Q: The target is the damage-inducible protein DinB from Rhodobacterales.

Target sequence: MSVAYFRSLARNNAWANATLFETVCAMPKGVYHREFPSFFGTLARTLNHIYEVDLYYIDALLGGGKGRAIFRREDIDEPLALAGAQRETDAALIAACDGLADADLPRSVTVERPDGPSQERTDHLLLHLFQHQIHHRGQVHALLSQAGVTPPQLDEFFLVWDRAETAKPYWKDGTE

Starting nanobody binder: EVQLVESGGGLVQAGGSLRLSCVASGITLSRVSNAWYRQPPGNERDWVATIVGDVTLYADSVKGRFTVSRDNAKNTLYLQMNSLEPEDTATYYCWDWRSNIWGQGTLVTVSS

Structure prediction before any mutation:
Amino acid sequence: MSVAYFRSLARNNAWANATLFETVCAMPKGVYHREFPSFFGTLARTLNHIYEVDLYYIDALLGGGKGRAIFRREDIDEPLALAGAQRETDAALIAACDGLADADLPRSVTVERPDGPSQERTDHLLLHLFQHQIHHRGQVHALLSQAGVTPPQLDEFFLVWDRAETAKPYWKDGTE
Amino acid sequence: EVQLVESGGGLVQAGGSLRLSCVASGITLSRVSNAWYRQPPGNERDWVATIVGDVTLYADSVKGRFTVSRDNAKNTLYLQMNSLEPEDTATYYCWDWRSNIWGQGTLVTVSS
Repeated sequence: MSVAYFRSLARNNAWANATLFETVCAMPKGVYHREFPSFFGTLARTLNHIYEVDLYYIDALLGGGKGRAIFRREDIDEPLALAGAQRETDAALIAACDGLADADLPRSVTVERPDGPSQERTDHLLLHLFQHQIHHRGQVHALLSQAGVTPPQLDEFFLVWDRAETAKPYWKDGTE
Repeated sequence: EVQLVESGGGLVQAGGSLRLSCVASGITLSRVSNAWYRQPPGNERDWVATIVGDVTLYADSVKGRFTVSRDNAKNTLYLQMNSLEPEDTATYYCWDWRSNIWGQGTLVTVSS
């Protein structure tokens, strides 16, 4: 697999999160914390789970050494504050993917687990992170519908014919 | 030979400043991640700061006092340390993600 795909996935991830948070931050007060039939119960918990797992794997990728201490953090109760925190994390992920060469993809990184450290290939860790993001963004999208909030389209990034106007700046830096 | 060499450590009074340098030779510092760690006497190595592209990340204990930077033309990683406290006493190491190489370290001693 080529680093070009990881660079594109990181940009798609940042765009999708920014797009989703634009809707979330515009919702009526209280919807962010409202309970619905779903795995995490609320938009707040689902979005904080996405962010927390991002922090954990990006820390492992970048050698930050925080490890499982990340899971002791408190959820961010304000959607605008969480949107900002997610944007910062997504920017770090883009920068990391931009720095990778193809030869870096099989490199082992250490991930702290409850049972002790594990070794993961860089490319598998990134694939897992993007899979995790897409999976839970789907849950958020469904929760928005349950709340009576029109969910944004999250698939208008890669294909030229339906690329969103908000996605176009992500293609301007030579990753195309 | 591939090396990372730290310099700029020394004895400084509390409240003072130091600038550490880490010069890479035999490799180009990666754009993925370069970091500073420190090992206080008798303790484990602690993460201090990381630079990824233009994004900088800091341990809570140094945020606002320390600044990490990189000069790609000089193949050098820097750590500017201001408002130093006795708790900052440690051997400071630089690290490069791609090579997974550590420097030999530079000792910083902060006196009361």

A: All structures and outcomes here are computed predictions, not experimental measurements.

Q: Numbering sequentially along each chain, what does the binder change V52->I do to the strength of the complex?

A: It is predicted to weaken it greatly. V52, in CDR2, rests against the target's helical residues L62, A95 and A96. Isoleucine adds just one carbon, yet the variant has no reliable pose, which suggests little spare room here.

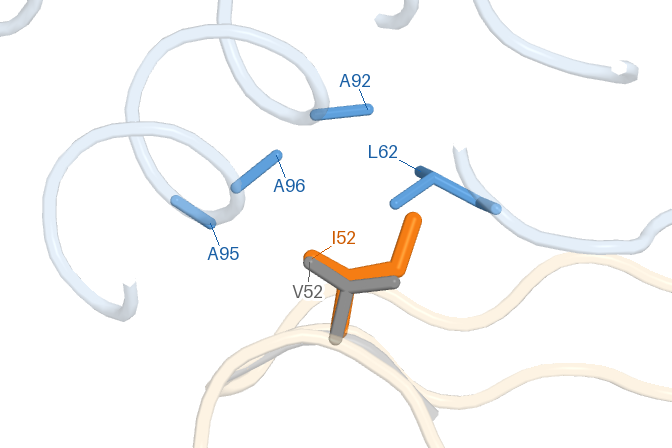
V52->I is shown near target L62, A92, A95 and A96, with the old side chain gray, the new one orange and target residues blue. Each close-up shows one of several predicted models, with close polar atoms joined by dashes; the description keeps to bonds found in a majority of the models.

Q: In which direction does W97->Q push binding?

A: Sharply downward, in the prediction. W97, in CDR3, lies against target L61, L100, D104 and R107. It also hydrogen-bonds to the backbone of L61 and, through its own backbone, to R107. Glutamine can donate a hydrogen bond but lacks the broad ring, which may be why no convincing complex emerges.

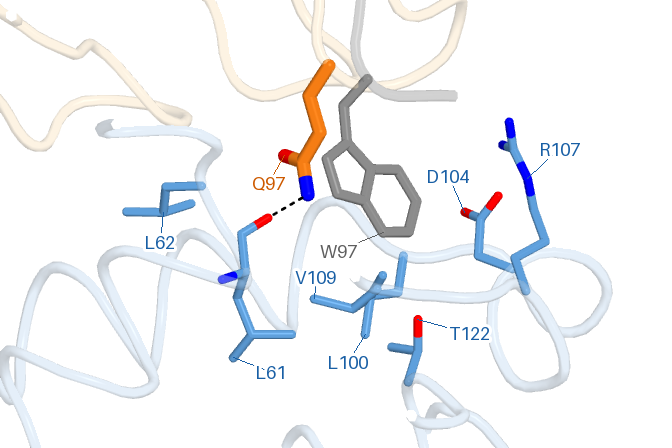
W97->Q is shown with target residues including L61, L100, D104 and R107.

Q: Would W97->L hurt the binder's grip on the target?

A: Yes, predicted binding is far weaker, and the binder's placement becomes uncertain. Leucine is hydrophobic, but offers neither tryptophan's flat surface nor its ring NH. Hydrophobicity alone seems insufficient.

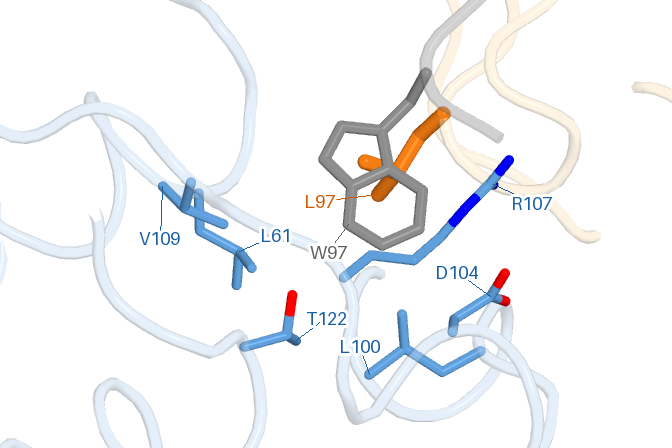
W97->L appears beside target L61, L100, D104 and R107.

Q: What does S33->W do to the strength of the complex?

A: It greatly weakens the modelled complex. S33, in CDR1, touches target L62 and hydrogen-bonds to its backbone. Tryptophan yields no dependable pose, plausibly because it replaces a small hydroxyl with a bulky ring where the chains come close.

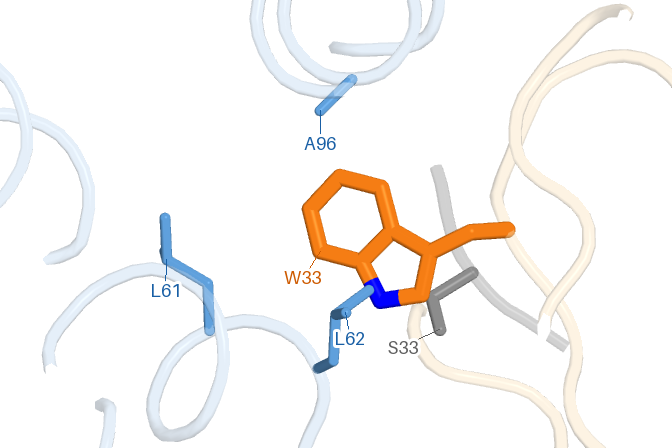
S33->W is drawn with target L61, L62 and A96.

Q: Which way does L57->Y move binding?

A: Predicted binding falls steeply. L57, in CDR2, only grazes target L62, and the tyrosine variant cannot be placed reliably. That faint contact does not explain so large a loss, though a rigid ring may fit poorly.

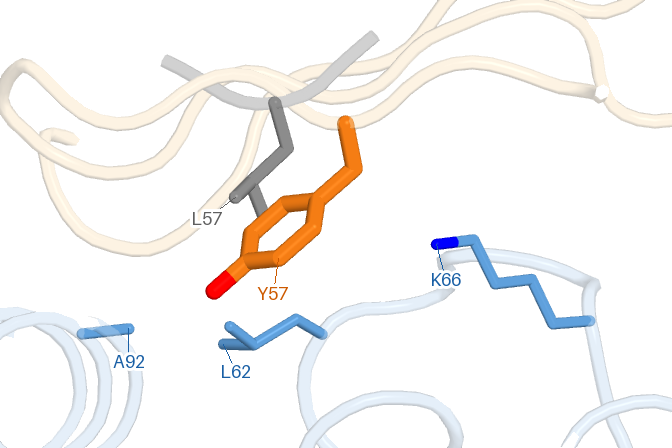
L57->Y is shown near target L62, K66 and A92.

Q: Would L57->F loosen the binder's hold?

A: Yes, the expected hold is much weaker, again without a trustworthy pose. Phenylalanine lacks tyrosine's hydroxyl, so their shared aromatic ring is the likelier problem beside target L62.

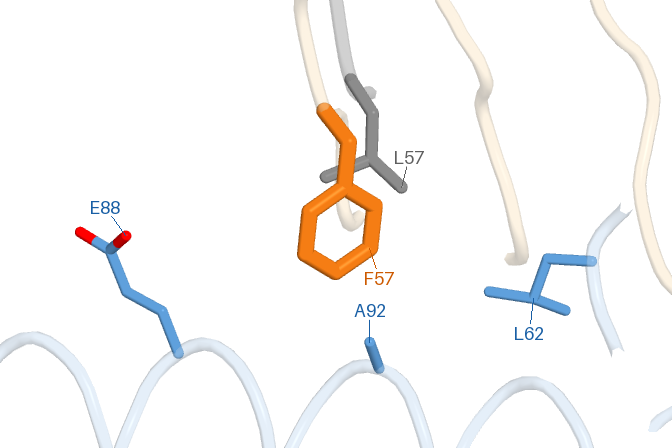
L57->F appears with target L62, E88 and A92.

Q: How does T50->L affect the strength of the complex?

A: Nothing notable is predicted, so the starting design remains the baseline. T50, in CDR2, brushes target L62, while leucine sits more fully against it. The added hydrophobic contact brings no evident gain.

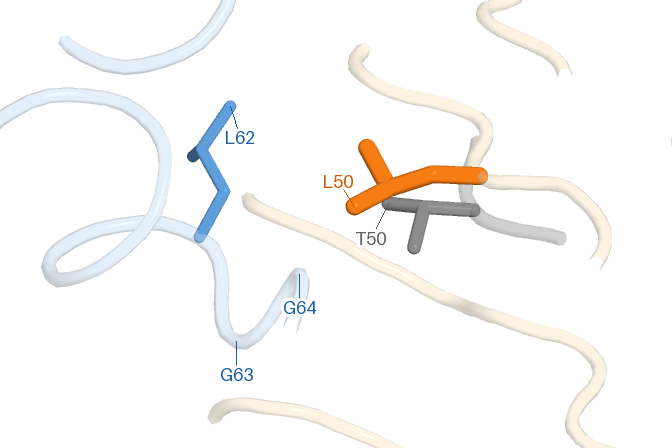
T50->L is drawn beside target L62, G63 and G64.

Q: In which direction does W95->F push binding?

A: Far downward, as computed. W95, in CDR3, covers target L62 and G63, where a helix gives way to a loop. Phenylalanine leaves the pose unresolved, perhaps because its smaller ring cannot span that surface.

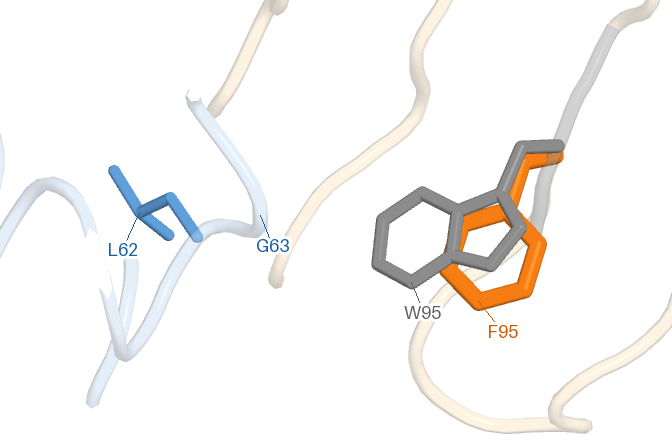
W95->F is shown with target L62 and G63.

Q: Would W97->S hurt the grip?

A: Yes, a severe loss is predicted, with no credible arrangement of the complex. Serine is presumably too short to replace tryptophan's contacts with target L61, L100, D104 and R107. Together with glutamine and leucine, it points to a need for the large indole ring.

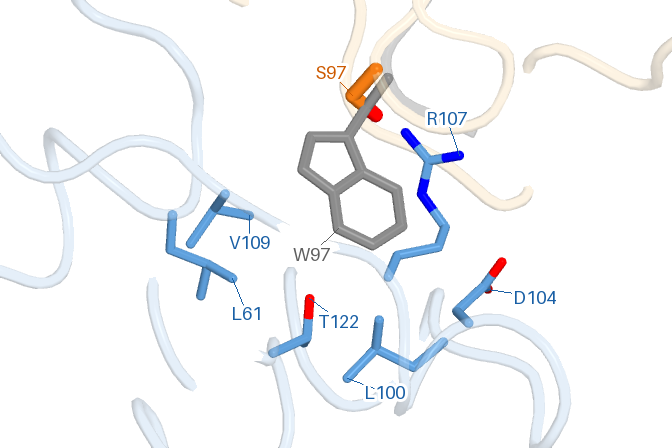
The W97->S variant is overlaid on the baseline's pose near target L61, L100, D104 and R107.

Q: What does N34->T do to the strength of the complex?

A: It strengthens the predicted complex, and the change joins the baseline. Neither asparagine nor threonine at this CDR1 position keeps a consistent contact with the target, so contacts do not explain the gain. Threonine favors extended backbones and might help position the binder's neighboring S33, but that is conjecture.

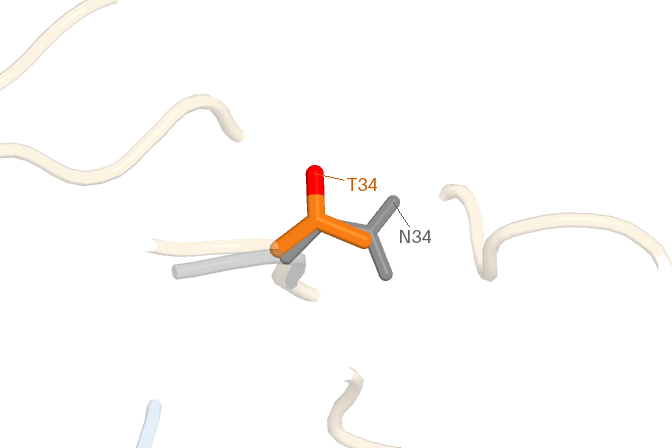
N34->T is shown with no target residue close enough to be drawn.

Q: With T34 in place, which way does S33->A push binding?

A: Steeply downward in the prediction, leaving no settled pose. Alanine is small, so crowding is unlikely. It lacks the hydroxyl, which suggests that serine's hydrogen bond to the backbone of target L62 matters.

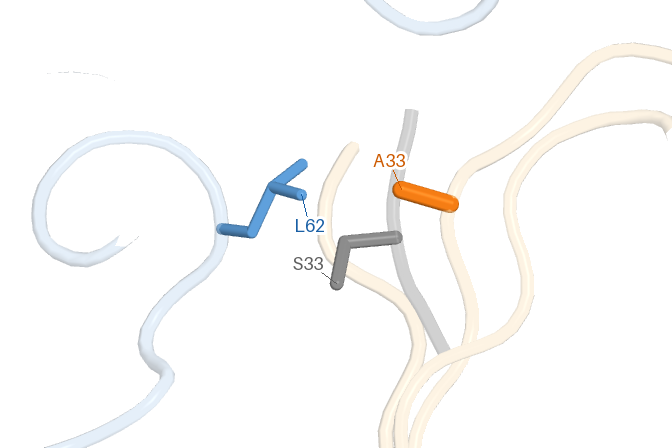
S33->A appears next to target L62.

Q: Would S99->R hurt the binder's hold?

A: Yes, modelled binding is much weaker. S99, in CDR3, has no lasting target contact, and the arginine variant's placement is uncertain, so contacts give no explanation. A long, positive side chain might repel target R107 or disturb the binder loop carrying W97.

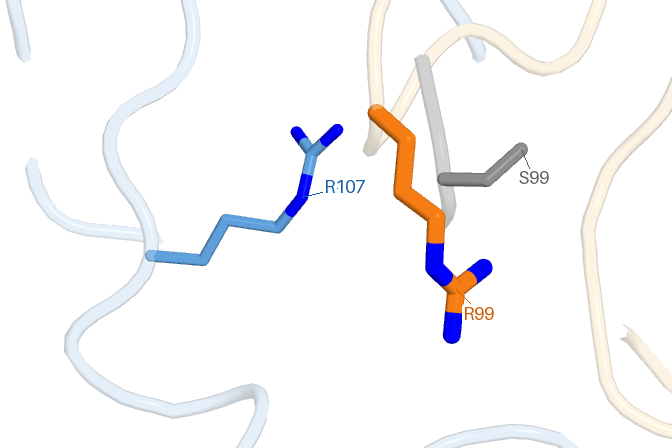
The S99->R variant is overlaid on the baseline's pose near target R107.

Q: What does S33->N do to the complex's strength?

A: It is expected to reduce it greatly, and no clear pose emerges. Asparagine can form hydrogen bonds, but is longer than serine and probably cannot meet the backbone of target L62 in the same geometry. The trials here suggest that both small size and a hydroxyl are needed.

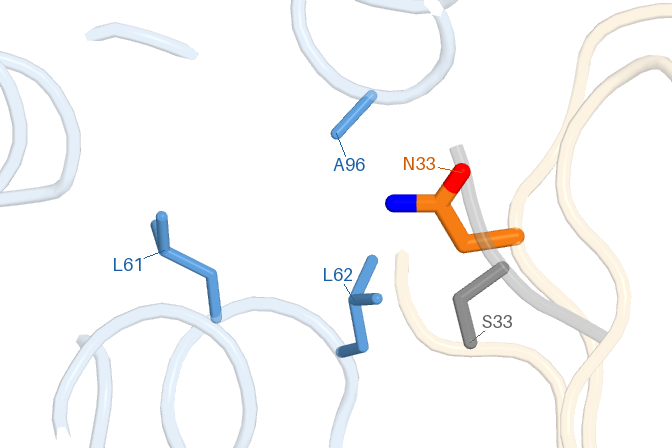
S33->N is drawn with target L61, L62 and A96.

Q: In which direction does G53->S move binding?

A: Computed binding drops a long way. G53, in CDR2, lightly touches target A95, and the serine variant has no dependable placement. A side chain may crowd the target helix, or the binder loop may need a turn that glycine makes more easily.

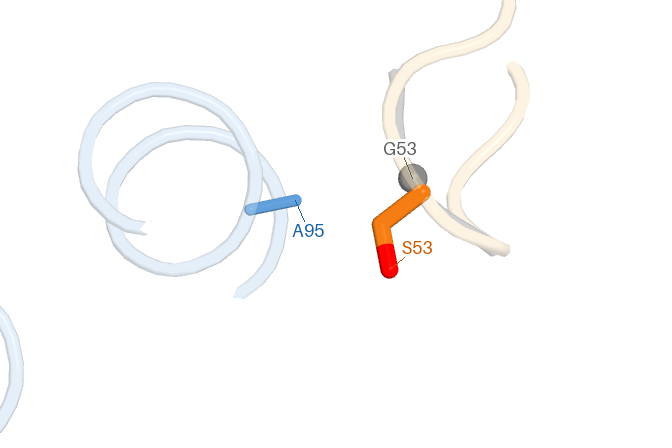
G53->S is shown beside target A95.

Q: Would V32->I hurt the binder's grip?

A: No, it is predicted to improve it greatly, and the change is carried forward. V32, in CDR1, lies against target G99 and L100. Isoleucine keeps both contacts and also reaches target A96, so its extra carbon probably fills a nonpolar gap.

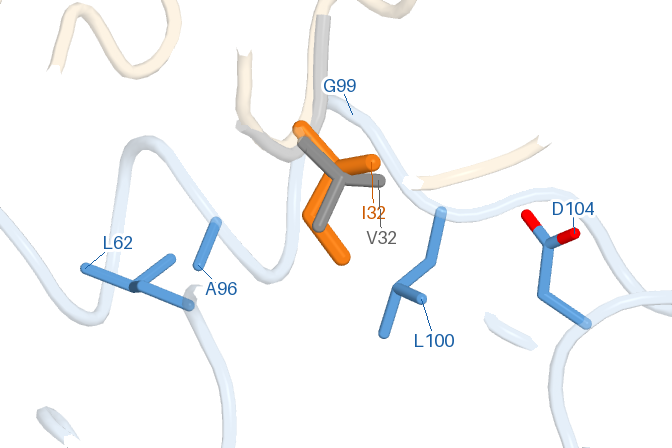
V32->I appears with target L62, A96, G99, L100 and D104.

Q: Which design is best overall?

A: The V32->I/N34->T variant, which is predicted to bind far better than the start and has a confidently modelled interface.

Its sequence: EVQLVESGGGLVQAGGSLRLSCVASGITLSRISTAWYRQPPGNERDWVATIVGDVTLYADSVKGRFTVSRDNAKNTLYLQMNSLEPEDTATYYCWDWRSNIWGQGTLVTVSS

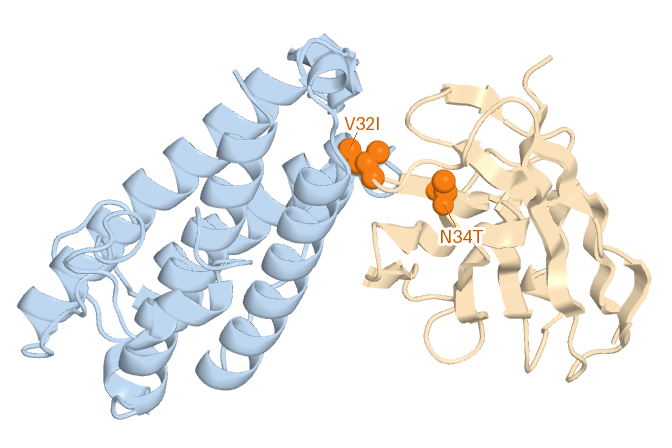
The whole final complex is shown with the target pale blue, the binder pale orange and the V32->I/N34->T side chains as orange spheres.

Q: What does this target want from a binder?

A: The predictions favor closely fitted side chains around target L62, supported by hydrogen bonds to the target's backbone. On the binder, that means a small hydroxyl at S33, a broad ring at W95 over target L62 and G63, and another at W97 against target L62, D104 and R107. Binder R98 supplies a salt bridge to target D104 and a hydrogen bond to the backbone of target G99. Framework Y37 and W47 meet the target loop from G63 to K66, and binder V55 rests on target A92 and A95, though no trial tests these residues or R98.

The predictions also favor isoleucine at binder position 32 but valine at 52, so the same added carbon can help or harm depending on its surroundings. Threonine is preferred over asparagine at 34, and either threonine or leucine serves at 50. They argue against shrinking W95 or W97, replacing S33, or placing serine at 53, an aromatic ring at 57 or arginine at 99.